The target is a toxin of the RelE/ParE family, from a type II toxin-antitoxin system of Micromonosporaceae. The site combines a strand near its N terminus, the adjoining loops and neighbouring helices, placing aromatic side chains beside polar and acidic ones.

Target sequence: MTKEWQFYEAPGGGSPVQKAIGKYQLTTAELARLYVVMNRVAEGRTRPGDVKALRDGVLEVRVRIGSRNFRLAYAELDGGLVLLGLHFFHKQRQVEDRHIDTAADRLKDWLSRHGA

Starting binder, a nanobody (VHH): QVQLVETGGGLVQTGGSLRLSCKASGRFSSSFVMGWFRQAPGKERDFVAKIVVGLDITTYADSVKGRFTISRDNASNMVYLLMNNLKPEDTAVYYCAAERGFRADLFTPGDYLYWGQGTQVTVSS

Backbone model:
């Protein structure tokens, strides 16, 4: 069963995940590496290290692109059929609580506006 | 439920350019994959290009790389195919296609649920 990725949209219609991806200036090849891992998650074919459960309903996709470790924080919605991307960031040493808090706040905002 | 309408087809001489447009109506998801396919007379419907809307990841068939550009309008449900340096072998009916959610493969017609009616592109010598 293939799950569907969606990205969180701010109340004003912006896409913080797309803006974050743009900020890091990933090349086409680098974006393709992110896409491969996201597709494994959507297809239920995760490998060890692809995903980690965090807190407050937030999980993360983990991907290494060159020397940089990126994270896409997400939540599972609609009985696990929807994967909602919440926050994209470069992990320096360890995931700080502020990134998890950002993702959790976006999830709460999304659910308040989309009838969850 | 997504409805797709293509426009921009026509007759053009070799070396010319056309821009095809695809308007998607109905509910639109940032995770949509939009694609273009083409069908030449007597042939099957072949992949041309696709865009993963939420990531702006584009992929092209080898036969059109460097000549064709797929893009989308951030403010609308519009997807475009800019076709430069057209050749007689580009003559075909061009179809816009869409799929909810995205997967790595999406390269065959059977991978897409939603289709437009097609627009004819004819490239004369």
């Amino acid at each position: 069963m293939t799950k569907e990725w969606q990205f969180y949209e701010a109340p004003g219609g912006g896409s913080p995940v797309q803006k974050a991806i743009g900020k890091y200036q990933l090349t086409t090849a680098e974006l393709a590496r992110l896409y491969v891992v996201m597709n494994r998650v959507a297809e239920g074919r995760t490998r060890p290290g692809d995903v980690k459960a965090l807190r407050d309903g937030v999980l993360e996709v983990r991907v290494r692109i060159g020397s940089r470790n990126f994270r896409l924080a997400y939540a599972e919605l609609d009985g696990g059929l929807v994967l909602l991307g919440l926050h994209f960031f470069h992990k320096q040493r360890q995931v700080e609580d502020r990134h998890i808090d950002t993702a959790a706040d976006r999830l709460k905002d999304w659910l308040s506006r989309h009838g969850a | 439920q997504v409805q797709l309408v293509e426009t921009g087809g026509g007759l053009v001489q070799t070396g010319g350019s056309l821009r095809l447009s695809c308007k998607a109506s109905g509910r639109f998801s940032s995770s949509f994959v939009m694609g273009w396919f083409r069908q030449a007379p007597g042939k099957e419907r072949d992949f041309v290009a696709k865009i993963v809307v939420g990531l702006d990841i584009t992929t092209y068939a080898d036969s059109v790389k460097g000549r064709f550009t797929i893009s989308r309008d951030n403010a609308s449900n519009m997807v475009y195919l800019l076709m430069n340096n057209l050749k007689p072998e580009d003559t075909a009916v061009y179809y816009c296609a869409a799929e909810r959610g995205f997967r790595a493969d999406l390269f065959t017609p059977g991978d897409y649920l939603y289709w437009g009616q097609g627009t004819q592109v004819t490239v004369s010598s």

Residues are numbered sequentially along each chain, not by an antibody scheme. All structures and outcomes here are computed, so they are plausible expectations that no experiment has checked.

At the start, binder S29, S30 and S31 in CDR1 hydrogen-bond to the target strand from E4 to F7. In CDR2, V52, L55 and I57 gather around target Y35. In CDR3, F102 lies against target W5, Y35 and M38, while R103 reaches target T2. Each step mutates the parent sequence, meaning the best design so far, and is compared with it.

Step 1. What does F102->V do in CDR3?

Prediction: The variant is a poorer predicted binder. Phenylalanine rests against target W5, Y35 and M38, whereas the valine variant cannot be placed reliably. A short, branched side chain probably cannot span this hydrophobic patch.

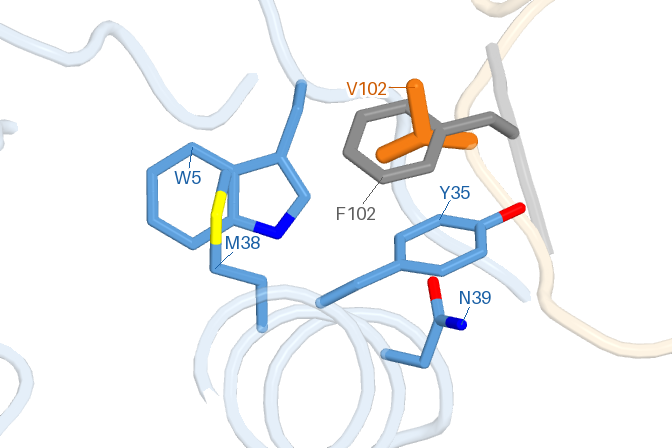
F102->V laid onto the parent's pose near target W5, Y35, M38 and N39, with the old side chain gray, the new one orange and target residues blue. Each close-up shows one of several predicted models, with close polar atoms joined by dashes; a bond that most other predictions lack is treated as absent in the text.

Step 2. How does S31->R fare in CDR1?

Prediction: It scores below the parent sequence. Serine hydrogen-bonds to the backbone of target W5 and touches Q6. With arginine the binding geometry is uncertain, perhaps because so long a side chain lacks room beside the strand.

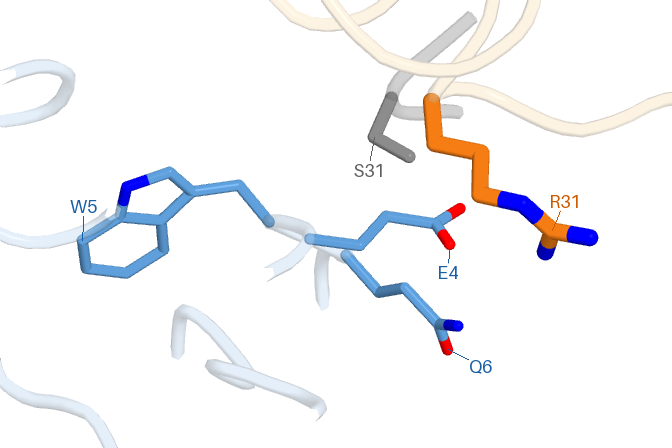
S31->R beside target E4, W5 and Q6.

Step 3. What follows from L106->Q in CDR3?

Prediction: It comes out far ahead and becomes the parent sequence. Neither residue touches the target consistently, but binder S29 gains a hydrogen bond and packing with target E9, and binder S30 meets target Q18. The benefit seems indirect, possibly through a change in loop shape.

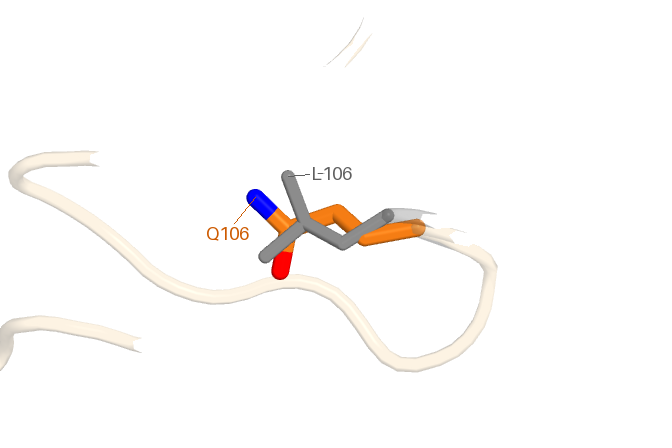
L106->Q, with the old binder laid onto the new pose and no target residue close enough to draw.

Step 4. What is the effect of R27->H in CDR1?

Prediction: The two score about level, and R27 stays. A salt bridge to target E9 gives way to a hydrogen bond and packing with the same glutamate, apparently an even trade.

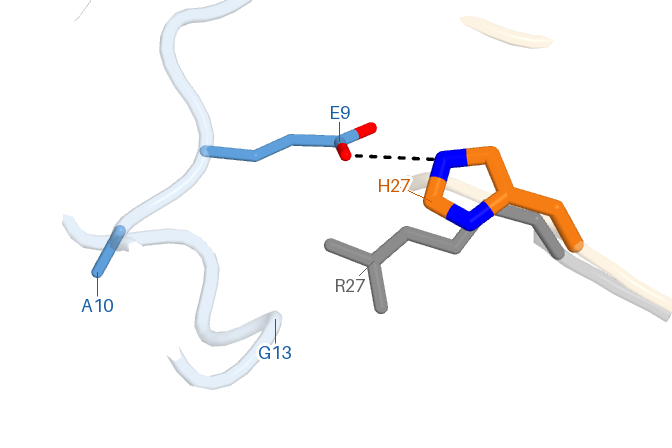
R27->H near target E9, A10 and G13.

Step 5. How does R103->Q in CDR3 compare?

Prediction: It is a far poorer predicted binder. Arginine lies along target T2, K3 and E4, and the glutamine variant finds no dependable placement. Glutamine remains polar but gives up length and positive charge, either of which may matter near an acidic residue.

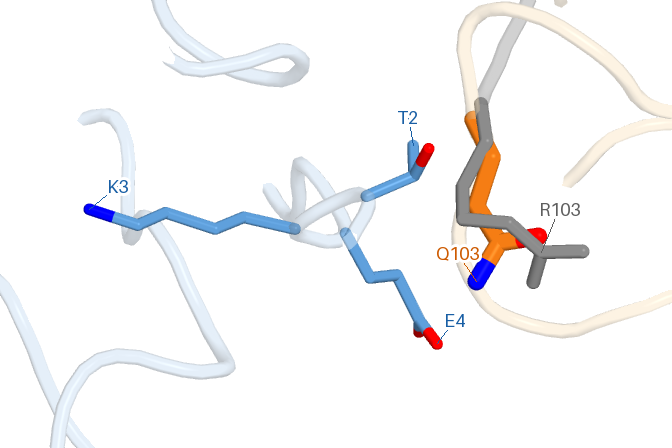
R103->Q beside target T2, K3 and E4.

Step 6. What happens with G54->E in CDR2?

Prediction: It falls far behind. Glycine only grazes target Q18, while glutamate contacts target F7 and Q18 and hydrogen-bonds to S15. However, binder S30 loses its hold on target S15 and Q18, and binder S29 its packing against target E9. The new side chain appears to compete with CDR1 for partners.

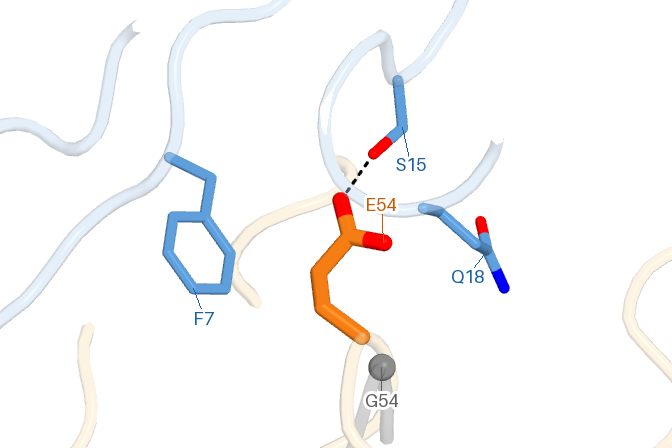
G54->E among target F7, S15 and Q18.

Step 7. Where does G101->P in CDR3 leave the design?

Prediction: It scores far below the parent sequence. Glycine skims target E4, W5 and Q6; with proline, the model settles on no trustworthy arrangement. The ring adds bulk and restricts the backbone, which could disturb the adjacent binder F102.

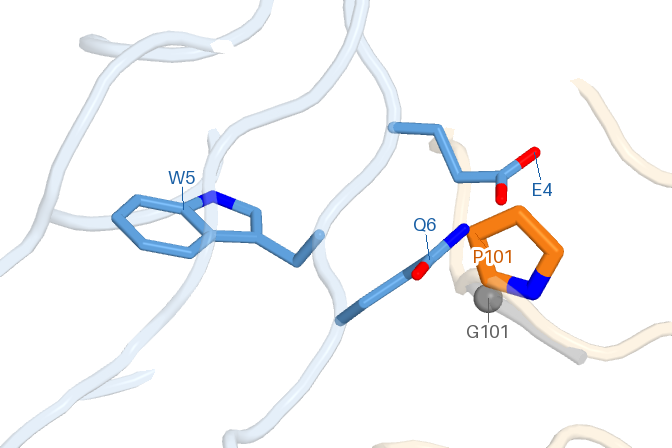
G101->P laid onto the parent's pose, near target E4, W5 and Q6.

Step 8. What does I57->E change in CDR2?

Prediction: The design comes out far behind. Isoleucine contacts target A32 and Y35, and glutamate keeps only Y35. Binder A104 picks up target E43, but binder S29 loses packing with target E9. A carboxylate probably suits this nonpolar helix surface poorly, since shielding a charge from water is costly.

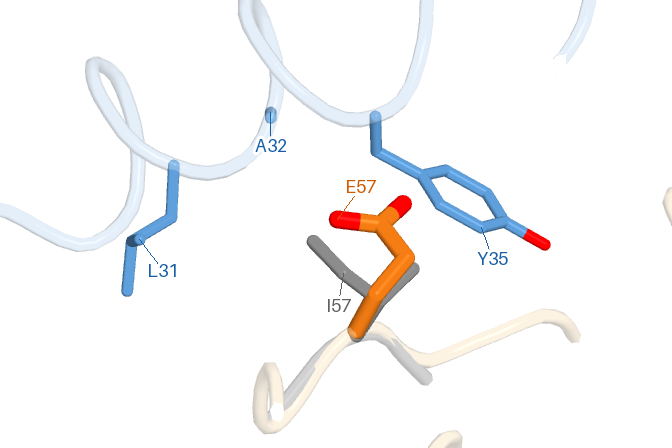
I57->E beside target L31, A32 and Y35.

Step 9. How does the design respond to F102->Y?

Prediction: It is a much poorer predicted binder. In this parent, phenylalanine nestles among target W5, F7, Y35 and M38, and its backbone hydrogen-bonds to that of W5. Tyrosine adds just a hydroxyl, yet leaves the pose uncertain, suggesting a pocket with no room or no partner for that group.

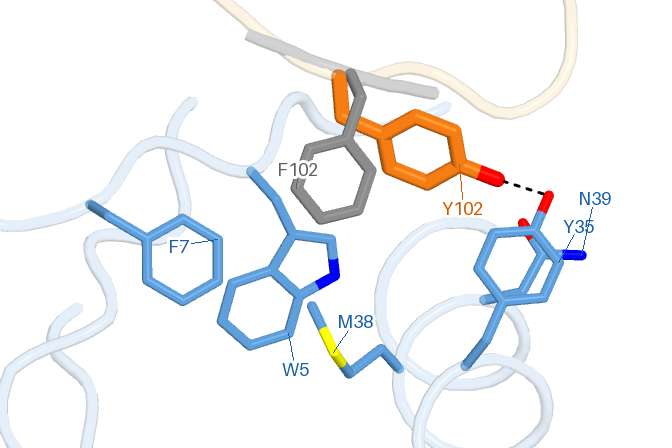
F102->Y with target W5, F7, Y35, M38 and N39.

Step 10. What comes of L55->M in CDR2?

Prediction: It roughly ties, so L55 remains. Leucine brushes target I21, L31 and Y35, while the flexible methionine settles against target F7, L34, Y35 and M38. Binder S30 also gains a backbone hydrogen bond to target E9. The contacts do not explain why this brings no advantage.

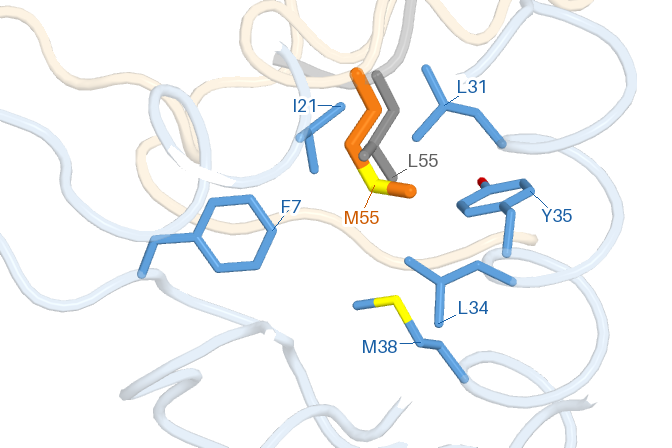
L55->M among target F7, I21, L31, L34, Y35 and M38.

Step 11. How does F102->A fare?

Prediction: It scores far below the parent sequence. Alanine preserves the backbone hydrogen bond to target W5 but gives up the packing against W5, F7, Y35 and M38. CDR1 also loses packing, and a new salt bridge from binder R103 to target E4 does not compensate. The ring itself appears to be the anchor.

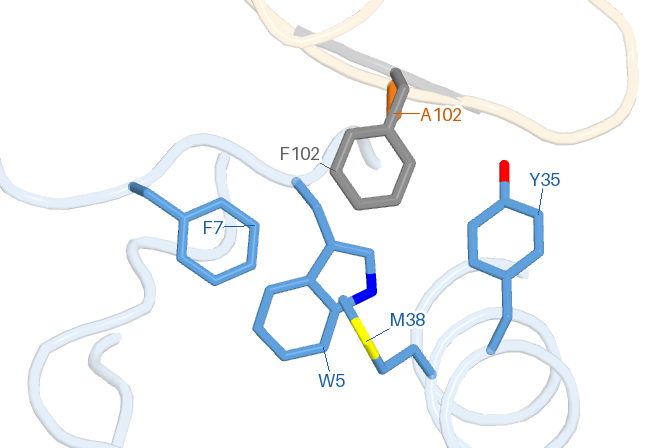
F102->A facing target W5, F7, Y35 and M38.

Step 12. What does R103->F do?

Prediction: It comes out far behind. Of target T2, K3 and E4, phenylalanine retains only T2. Binder V53 gains a backbone hydrogen bond to target Q18, but binder S29, S30 and S31 each lose packing. Aromatic bulk seems a poor substitute for arginine along this polar stretch.

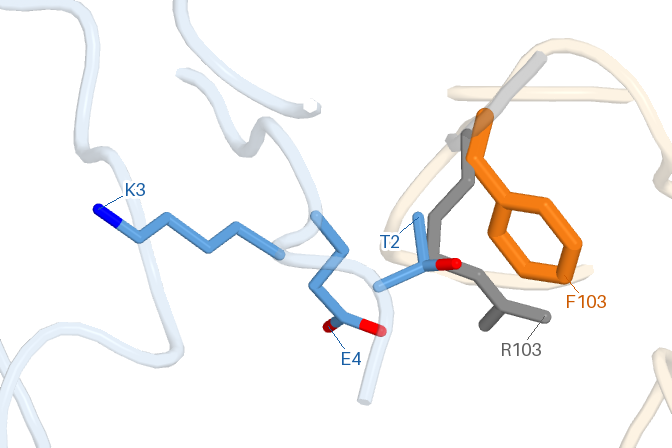
R103->F near target T2, K3 and E4.

Step 13. What is the result of R103->M?

Prediction: This is a far poorer predicted binder, with no reliable pose to replace arginine's fit along target T2, K3 and E4. Methionine is long and flexible, so together with glutamine and phenylalanine it points to a need for arginine's charged tip.

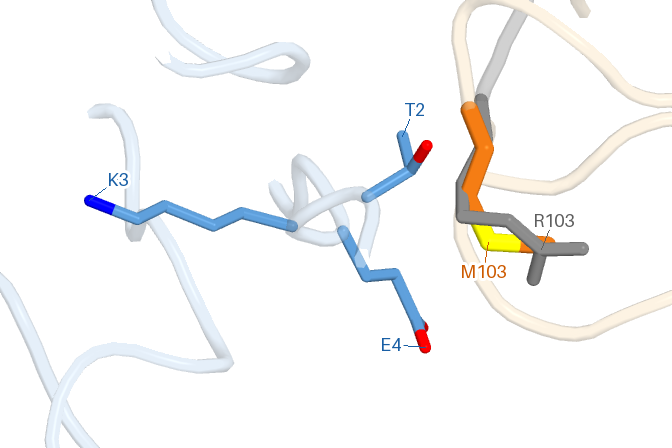
R103->M alongside target T2, K3 and E4.

Step 14. What happens with D111->G in CDR3?

Prediction: It scores far below the parent sequence, although neither residue has a lasting target contact. Binder K50, R103 and A104 gain interactions with target Y35, E4 and E43, respectively. Meanwhile binder S29 lets go of target E9, and binder S31 loses its hydrogen bond to the target F7 backbone. The aspartate may help shape CDR3 and thus seat the whole binder.

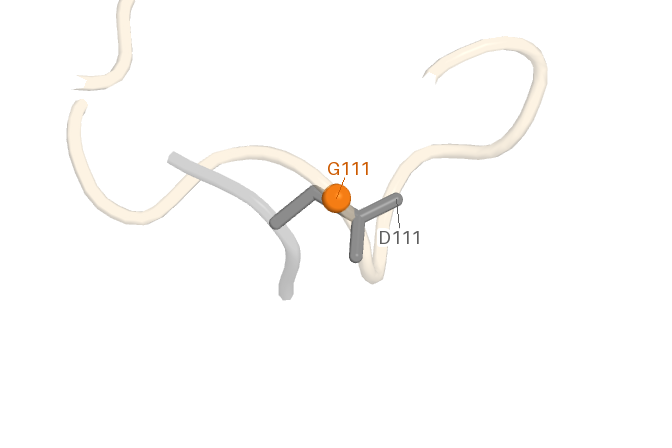
D111->G, with no target residue near enough to show.

Step 15. How does G101->A compare?

Prediction: It falls far behind. Alanine turns glycine's light touch on the strand into packing against target E4, and binder S30 gains a backbone hydrogen bond to target E9. Yet CDR1 loses packing with target F7, E9 and Q18. Taken with proline, this suggests that the position needs glycine's small size or backbone freedom.

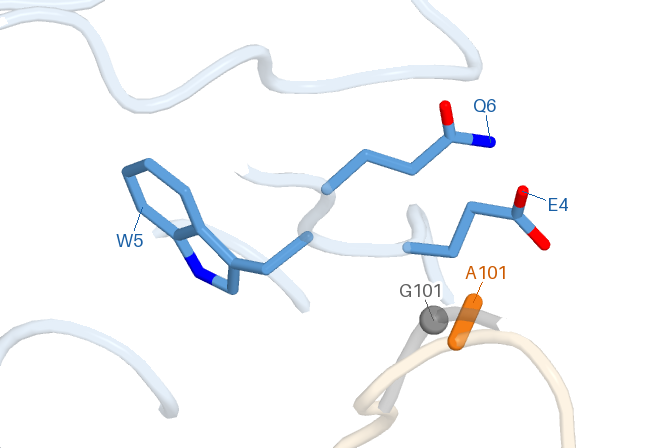
G101->A beside target E4, W5 and Q6.

Step 16. What follows from D56->G in CDR2?

Prediction: It is a better predicted binder, making L106->Q/D56->G the parent sequence. Neither residue engages the target steadily, and binder S30 and S31 lose packing with target Q18 and F7, so the contacts do not account for the gain. Added flexibility or the removal of a negative charge might contribute.

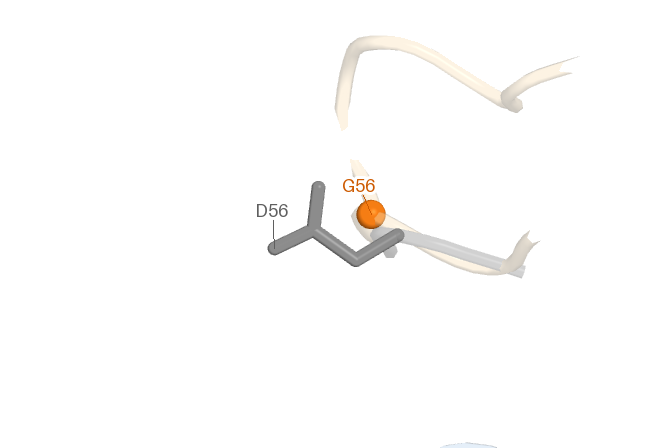
D56->G, with no target residue within drawing distance.

Step 17. What is the effect of E99->R in CDR3?

Prediction: It scores above the parent sequence and is carried forward. The binder's glutamate sits near the like charge of target E4, whereas arginine forms a salt bridge with it. Binder R100 also gains a salt bridge to target E9. Turning repulsion into attraction is the likely reason.

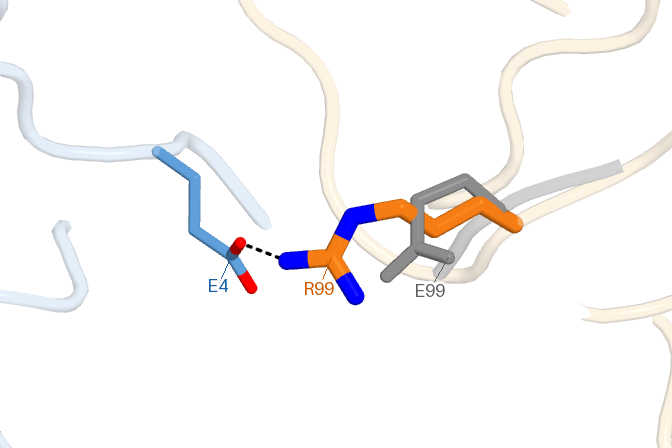
E99->R next to target E4.

Step 18. How does L55->M fare in this parent sequence?

Prediction: It comes out about even, and leucine stays. Methionine keeps leucine's contacts with target F7 and Y35 and adds L34 and M38. Binder I57 loses target A32, however, and binder R100 its salt bridge to target E9, which may cancel the benefit.

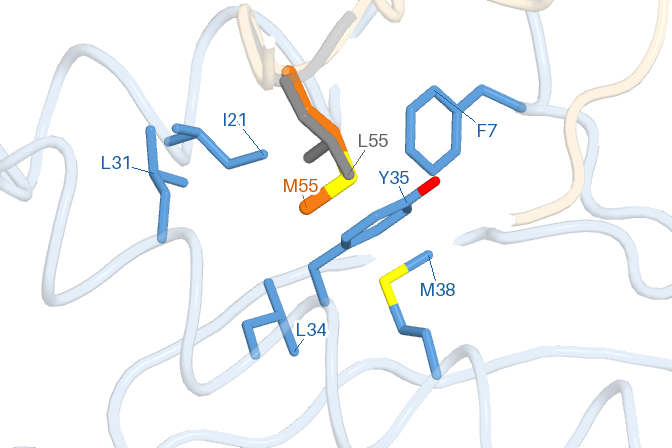
L55->M with target F7, I21, L31, L34, Y35 and M38.

The best design overall carries L106->Q/D56->G/E99->R. It is a far better predicted binder than the start, and its interface is modelled with confidence.

Final sequence: QVQLVETGGGLVQTGGSLRLSCKASGRFSSSFVMGWFRQAPGKERDFVAKIVVGLGITTYADSVKGRFTISRDNASNMVYLLMNNLKPEDTAVYYCAARRGFRADQFTPGDYLYWGQGTQVTVSS

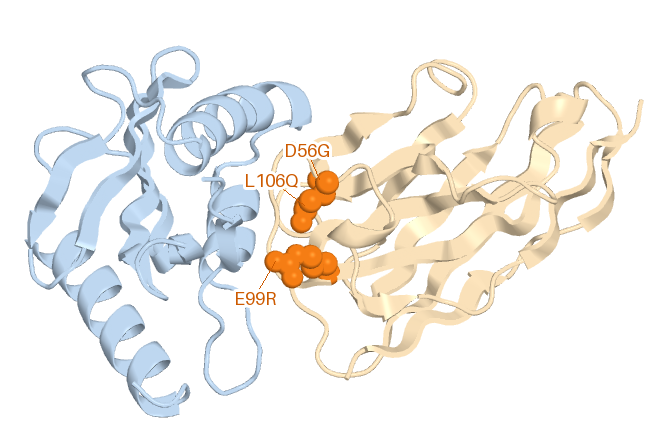
The whole final complex, with the target pale blue, the binder pale orange and side chains that differ from the start as orange spheres.

Against this target, the predictions favor a phenylalanine at binder position 102, seated among target W5, F7, Y35 and M38 and flanked by binder G101 and R103. They favor hydrophobic CDR2 side chains around target Y35: isoleucine over glutamate at 57, and either leucine or methionine at 55. Positive charge suits the acidic residues, with binder R99 pairing with target E4 and binder R100 with target E9. The binder's small serines at 29 to 31 supply hydrogen bonds to target E9, S15 and the F7 backbone.

Away from direct contact, the predictions prefer binder Q106, G56 and D111. They argue against shrinking or hydroxylating binder F102, exchanging R103 for a neutral residue, enlarging G101, or placing arginine at 31 or glutamate at 54. Extra contacts at one position often come with losses elsewhere, so each mutation is best judged across the whole interface.